Client: One arginine on a strand of my target, the energy transducer TonB from Sandarakinorhabdus, meets my 94-residue minibinder through both its backbone and its side chain. How do mutations around this site fare?

The target sequence is DPPVVAPPAPPAPPAPPAVAPQPATPKGRGNVFSDDDYPSASRAAEEEGVTRVSYVVGTDGRVTGCEVVQSSGFKRLDDATCSIIQRRFRFNPATRDGQPVPERKTQPVRWRLTN

The starting binder is GLSEEEKRERFENFLFDQMEAILKGIRTEEELERQLERIEGATEEVFEETEVTEEELEAAFEEMKANLRPTPREERLFERMKERLLEMLRRVRQ

A model of the two together, with the target as the first chain:
Amino acid sequence: DPPVVAPPAPPAPPAPPAVAPQPATPKGRGNVFSDDDYPSASRAAEEEGVTRVSYVVGTDGRVTGCEVVQSSGFKRLDDATCSIIQRRFRFNPATRDGQPVPERKTQPVRWRLTN
Amino acid sequence: GLSEEEKRERFENFLFDQMEAILKGIRTEEELERQLERIEGATEEVFEETEVTEEELEAAFEEMKANLRPTPREERLFERMKERLLEMLRRVRQ
């Protein structure tokens, strides 16, 4: 007679999903530029433009390795862009499998005189 | 295929290139729609190759916009662009 034990179990279900990867996200509301960030010489010379940068959010949520990948046309604005990002931007770091990992980000910053 | 870092970089560069078109020349919703139609195939290709999610697209768009400081006209065009890109992404994912 067939045994009374249950038939073989179906194939094991897939392993529980690993923790979903999470991108770095801004920490707080301070990852913005303001009019006070405008270099005074650039304001006096009426320099404007968009700097595009590439930088790395490290595992501690701080920025490393900021590089200008598209110039605004004015080095002073470009240098200010990376300086401010490196000094002031903070992130919740990206994670993979629950562990913080570095993440490269690309970011445009527009320098526009409003007056 | 692309690594995850290469996918993110490709997506982010593509996104900013489209937003920059608004800053440099597109002035009306009609002009924006014509541009989006012209780039529809390229947009779908980027979405397929980078595997970006709706959440990632919206987050990246808003993060980029925050430091572009758009005028009210540019803001309206950016919001329309975001809506259209999300619609295109949903079609690709079906």

Consultant: That arginine is the target's R110. All structures and binding changes here are computed predictions, not measurements. Each trial mutates the binder and is compared with the running best, initially your starting design.

Client: Trial 1 is E63->H in helix 3, where the glutamate forms a salt bridge with target K105 and a backbone hydrogen bond to Q107. Would that compromise the hold?

Consultant: Yes, the predicted hold weakens, so the starting design stays. H63 only grazes target T106 and Q107, and binder R8 loses target E103. Giving up salt bridges may outweigh the contacts gained elsewhere.

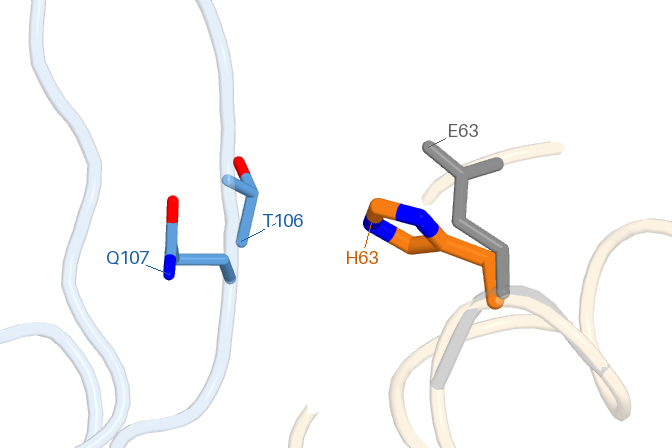
E63->H near target T106 and Q107, with the old binder overlaid on the new pose (old side chain gray, new orange, target blue). Here and below, any dashes link polar atoms that lie close in one sampled model; a bond that most other predictions lack is treated as absent in the text.

Client: Trial 2 is N67->F. This loop asparagine hydrogen-bonds to the backbone of target N31 and F33, touches V109 and pairs backbones with R110. Can you summarise the consequence?

Consultant: Enhanced predicted binding, making this the running best. F67 keeps the backbone pairing and nestles against target N31, F33, F89 and Q107. Burying a ring beside the target's phenylalanines probably repays the lost hydrogen bonds.

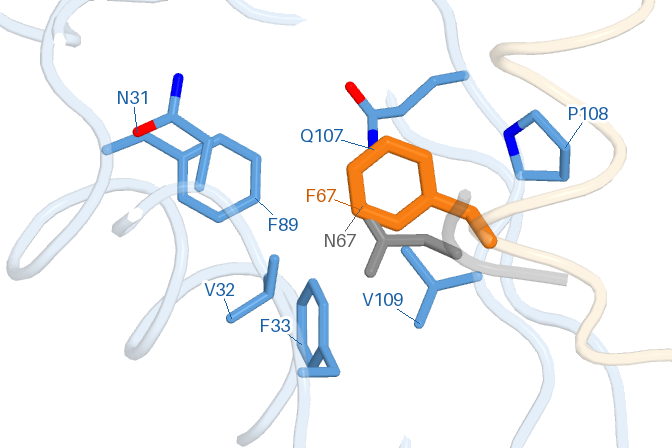
N67->F among target N31, F33, F89 and Q107.

Client: Trial 3 combines R8->E and L23->M in helix 1. R8 skims target E103, and L23 rests on R110. What happens to binding?

Consultant: It likely stays put, and neither mutation is kept. E8 finds no steady partner, while M23 rests on R110 as leucine does. A marginal contact and a similar hydrophobic side chain plausibly leave little to change.

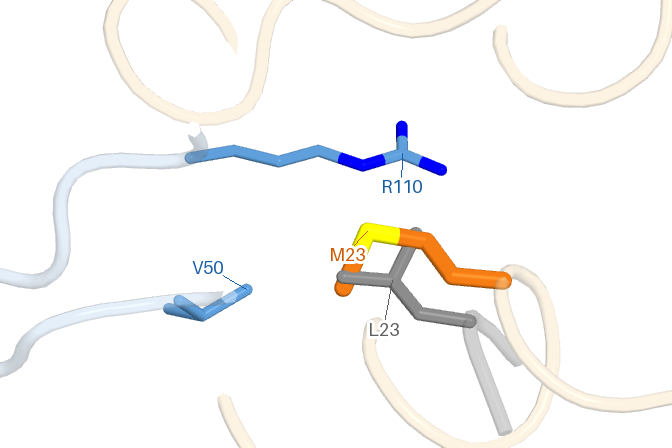
L23->M beside target V50 and R110.

Client: Trial 4 pairs E63->V with F67->L. E63 now just brushes target K105, while F67 sits against F33 and F89. How does it compare with the running best?

Consultant: It is predicted to underperform badly and is dropped. V63 hardly reaches target P26 and Q107. L67 still touches F33 and F89 but loses N31. Leucine may fill this patch less well than a ring, though valine could share the blame.

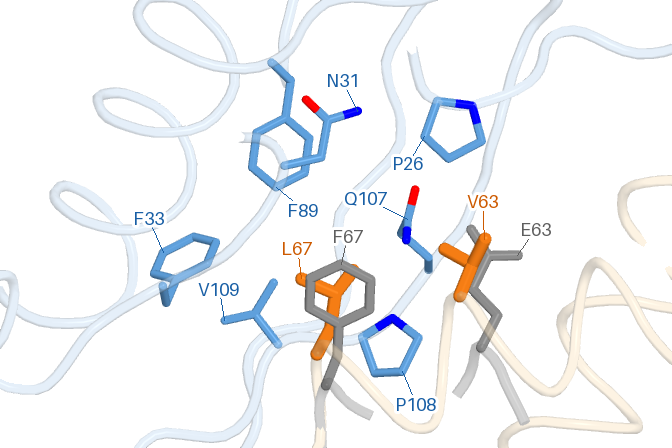
F67->L and E63->V with target P26, F33, F89 and Q107.

Client: Trial 5 brings N13->Q in helix 1 and E63->P. N13 hydrogen-bonds to target R52, and E63 brushes K105. Is the hold likely to suffer?

Consultant: Unlikely; the modelled hold stays about the same, as does the running best. Q13 preserves the bond to R52, and P63 has no steady contact. Either amide seems to serve, and E63 apparently contributes little by now.

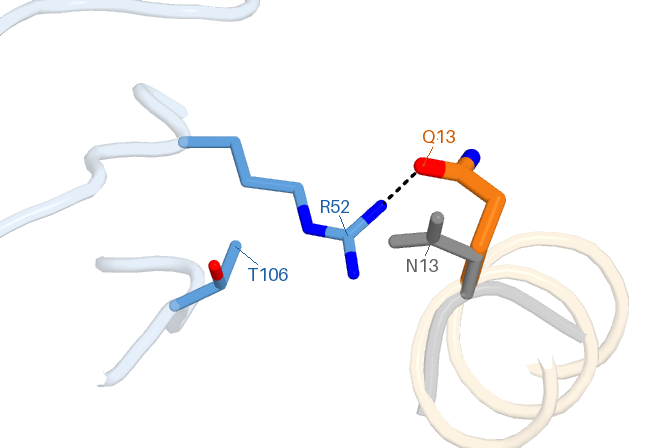
N13->Q near target R52 and T106.

Client: Trial 6 joins F16->Y in helix 1 with E63->H. F16 lies against target V50, R52 and P108, and E63 is still at the edge of K105. What is the consequence for binding?

Consultant: The prediction is enhanced binding, and both mutations carry forward. Y16 keeps the same partners, H63 packs against target Q107, and F67 adds V109. Snugger packing along that strand may explain it. Histidine alone fares worse in trial 1, so either its setting matters or tyrosine supplies the gain.

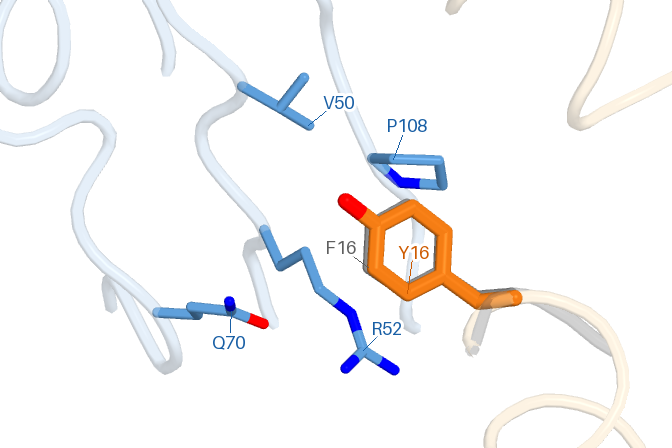
F16->Y with target V50, R52, Q70 and P108.

Client: Trial 7 makes E5->L and R8->K in helix 1. E5 grazes target R104, and R8 hydrogen-bonds to its backbone. Where does binding go?

Consultant: It is expected to stay level, so neither is adopted. L5 has no lasting contact, and K8 only skims target E103 and R104. This end of the helix seems peripheral.

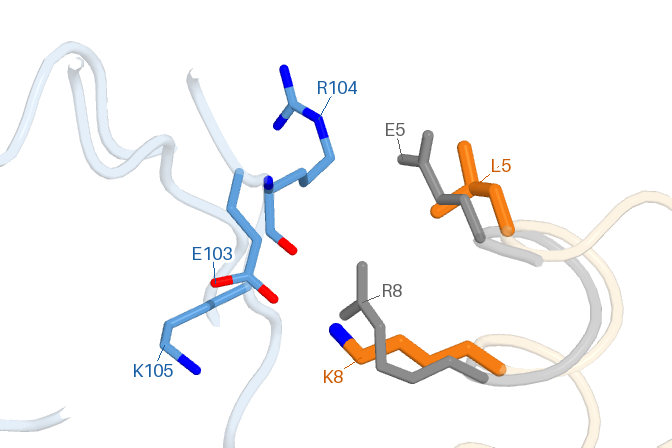
R8->K and E5->L near target E103, R104 and K105.

Client: Trial 8 tries H63->Y and, in the loop, T71->W. H63 leans on target Q107 and T71 on R112. How do you rate it against the running best?

Consultant: It probably matches the running best, which stays. Y63 adds a hydrogen bond to Q107 and W71 reaches target L113, but binder R69 comes close to the like-charged R112. Repulsion may offset the additions.

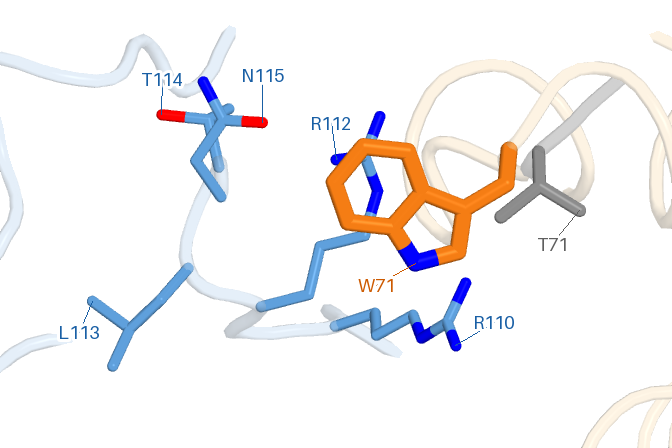
T71->W with target R112, L113 and T114.

Client: Trial 9 changes the loop with L68->M and P70->A. L68 contacts target V50 and P108 and bonds through its backbone to R110; P70 lightly touches R110 and R112. Would this loosen the hold?

Consultant: Yes, the computed hold is far weaker, and both are discarded. M68 retains P108 and the backbone bond but loses V50, while A70 touches as lightly as proline. Poorer packing or a floppier loop could be responsible; the pair leaves that open.

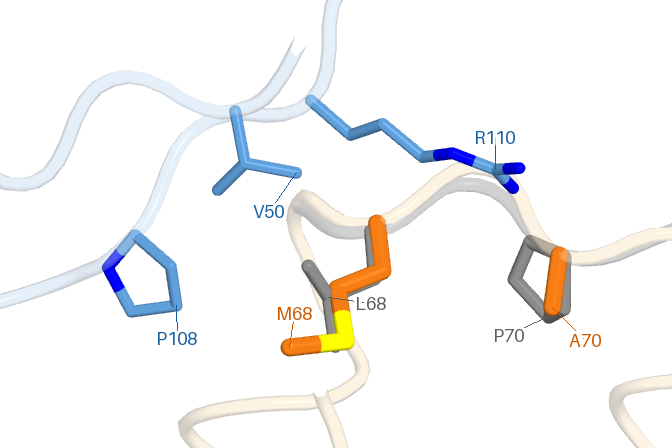
L68->M and P70->A beside target V50, P108 and R110.

Client: Trial 10 is E74->R in helix 4, where the glutamate forms a salt bridge with target R110. How would you sum up the effect?

Consultant: Greatly reduced predicted binding, so E74 stays. The variant has no reliable bound arrangement from which to read contacts. The likely cause is that attraction to R110 turns into repulsion.

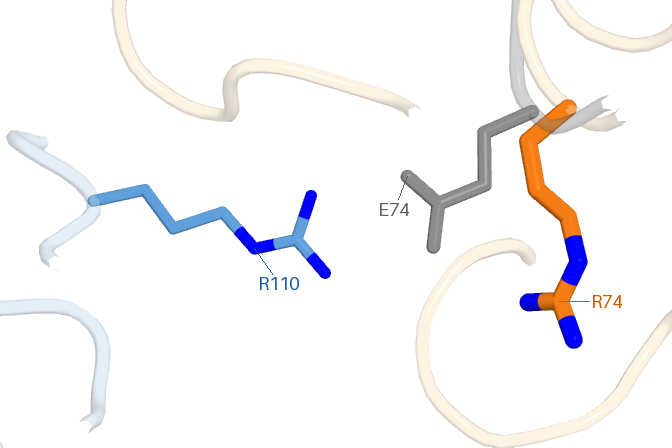
E74->R near target R110, with the variant overlaid on the earlier design's pose.

Client: Trial 11 couples Y16->D with T71->W. Y16 covers target V50, R52 and P108, and T71 touches R112. What becomes of binding?

Consultant: It likely falls steeply, and the pair is rejected. D16 gains a salt bridge to R52, but both it and L68 lose V50. W71 contacts target R112 and T114. Since tryptophan appears in the neutral trial 8, I suspect the missing ring, for which a charge pair seems poor compensation.

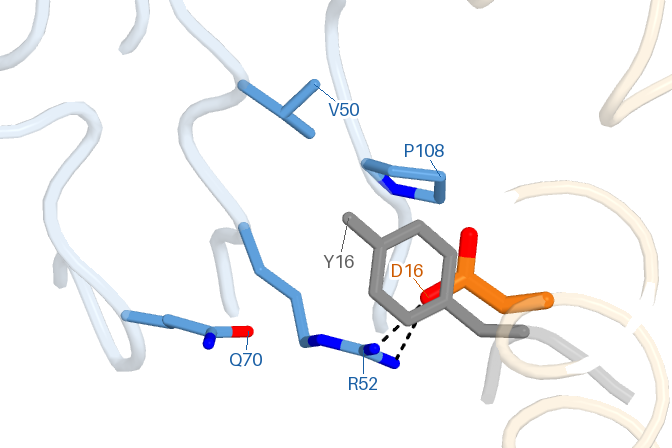
Y16->D with target V50, R52 and P108.

Client: Trial 12 is F67->H alone. F67 contacts target N31, F33, F89, Q107 and V109, and pairs backbones with R110. How does that measure up?

Consultant: It is predicted to fall far short of the running best, so F67 remains. H67 hydrogen-bonds to Q107 and touches P108, but loses the target's phenylalanines and the backbone pairing. A smaller, polar ring seems ill suited to that hydrophobic patch.

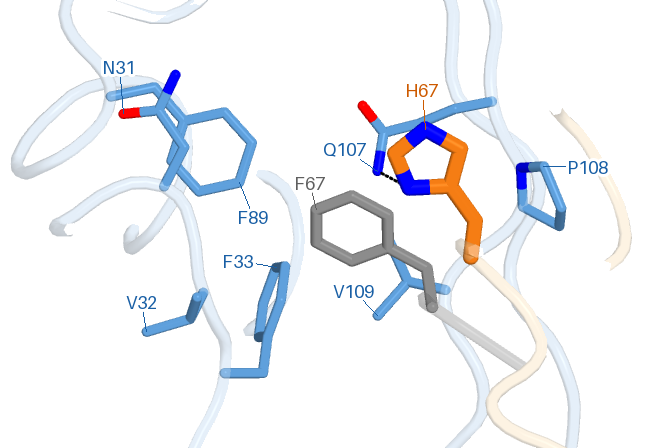
F67->H with target F33, F89, Q107 and P108.

Client: Trial 13 combines Y16->Q and F67->M, replacing the ring over target V50, R52 and P108 and the ring against F33 and F89. Is the hold compromised?

Consultant: Yes, severely in the prediction, and neither is retained. Q16 hydrogen-bonds to R52 but leaves V50, and M67 packs only against Q107. Binder D17 and E20 gain salt bridges to R52, which apparently cannot replace the lost packing. Either mutation could dominate.

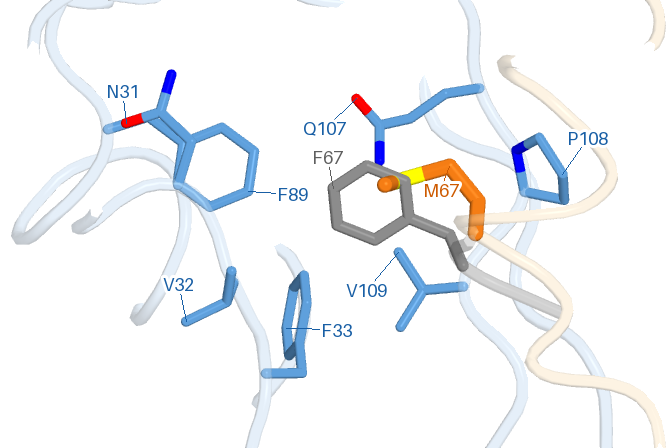
F67->M near target F33, F89 and Q107.

Client: Trial 14 has N13->Q and F67->T. N13 bonds to target R52, and F67 occupies the patch by F33 and F89. What does binding look like, in brief?

Consultant: Sharply reduced in the prediction, so the running best stands. No trustworthy complex emerges. Because Q13 is tolerated in trial 5, the small, polar threonine is the likelier cause.

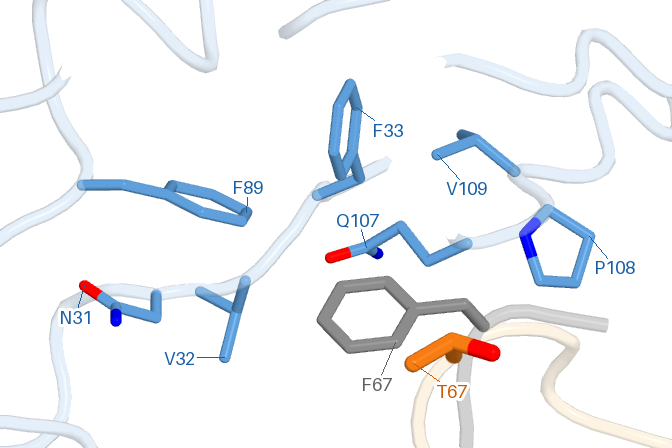
F67->T near target F33, F89 and V109, with the variant overlaid on the earlier design's pose.

Client: Trial 15 sets F67->L alongside P70->M. F67 lies against target F33 and F89, and P70 skirts R110 and R112. What happens to binding here?

Consultant: It likely drops a long way, and both are set aside. The binder's placement is too uncertain to describe. Each change echoes an earlier setback, trial 4 for leucine and trial 9 for losing proline, so I cannot separate them.

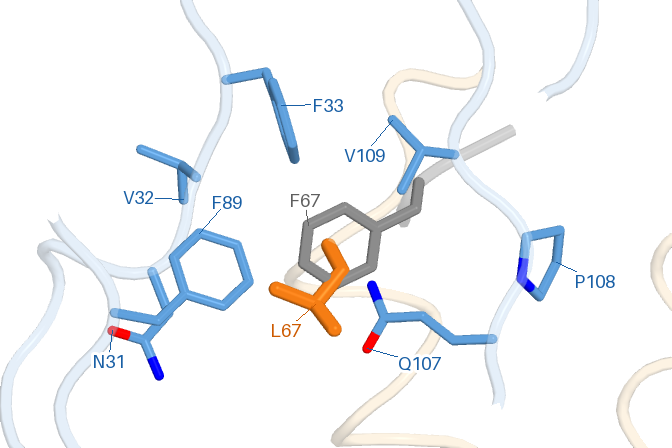
F67->L with target F33, F89 and V109.

Client: Trial 16 is F67->A with L68->M. These neighbors contact target F33 and F89, and V50 and P108, respectively, and both bond to R110 through their backbones. How does it compare?

Consultant: It probably does far worse than the running best, which is unchanged. There is no dependable binding geometry. Alanine presumably leaves the aromatic patch uncovered, and methionine may add to the damage.

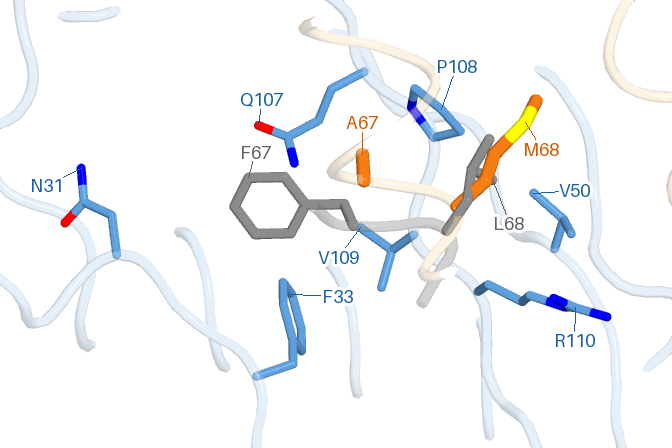
F67->A and L68->M with target F33, V50, P108 and R110.

Client: Trial 17 makes E9->Q in helix 1 and M64->Q in helix 3. E9 has no steady target contact, and M64 rests on target P108. Would the hold weaken?

Consultant: Unlikely; it is predicted to tighten, and both mutations are kept. Q9 stays clear of the target and Q64 still rests on P108. H63 now hydrogen-bonds to Q107 and the backbone of T106, although Y16 loses V50 and T71 loses R112. Better seating of helix 3 may explain the gain, but neither mutation can claim it alone.

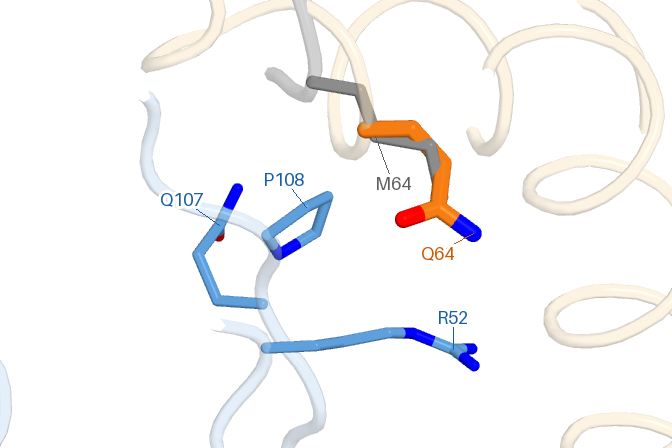
M64->Q near target R52, Q107 and P108.

Client: Which design comes out best overall?

Consultant: The one from trial 17, carrying E9->Q, F16->Y, E63->H, M64->Q and N67->F. It is predicted to bind far better than the start, with a confidently modelled interface.

Its sequence is GLSEEEKRQRFENFLYDQMEAILKGIRTEEELERQLERIEGATEEVFEETEVTEEELEAAFEHQKAFLRPTPREERLFERMKERLLEMLRRVRQ

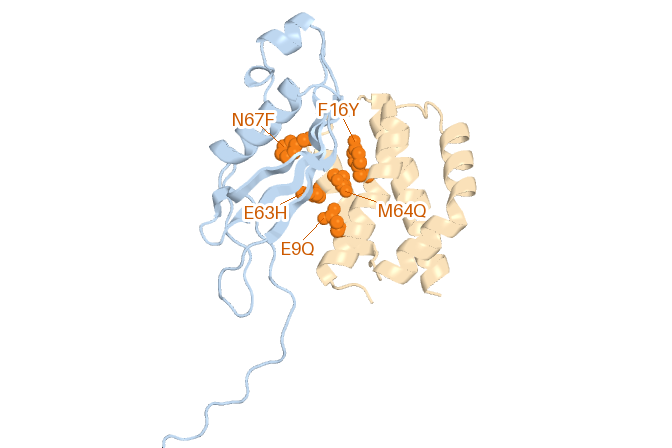
The final complex, with the target pale blue, the binder pale orange and side chains that differ from the start as orange spheres.

Client: What does this target want from a binder?

Consultant: The predictions most clearly favor phenylalanine at binder position 67, against target F33 and F89, and an acidic residue at 74 facing R110. Between them, they favor keeping the loop intact: L68 on target P108, backbone bonds to R110, R69 paired with target D35, and P70, although L68 and P70 are never changed alone.

They also favor an aromatic ring at binder position 16 over target R52 and P108, an amide at 13 for R52, and, in this final setting, H63 bonding to T106 and Q107 with Q64 beside it. Binder positions 5 and 8 look tolerant. The predictions argue against a positive charge at 74, smaller or polar residues at 67, and trading aromatic packing for extra polar contacts.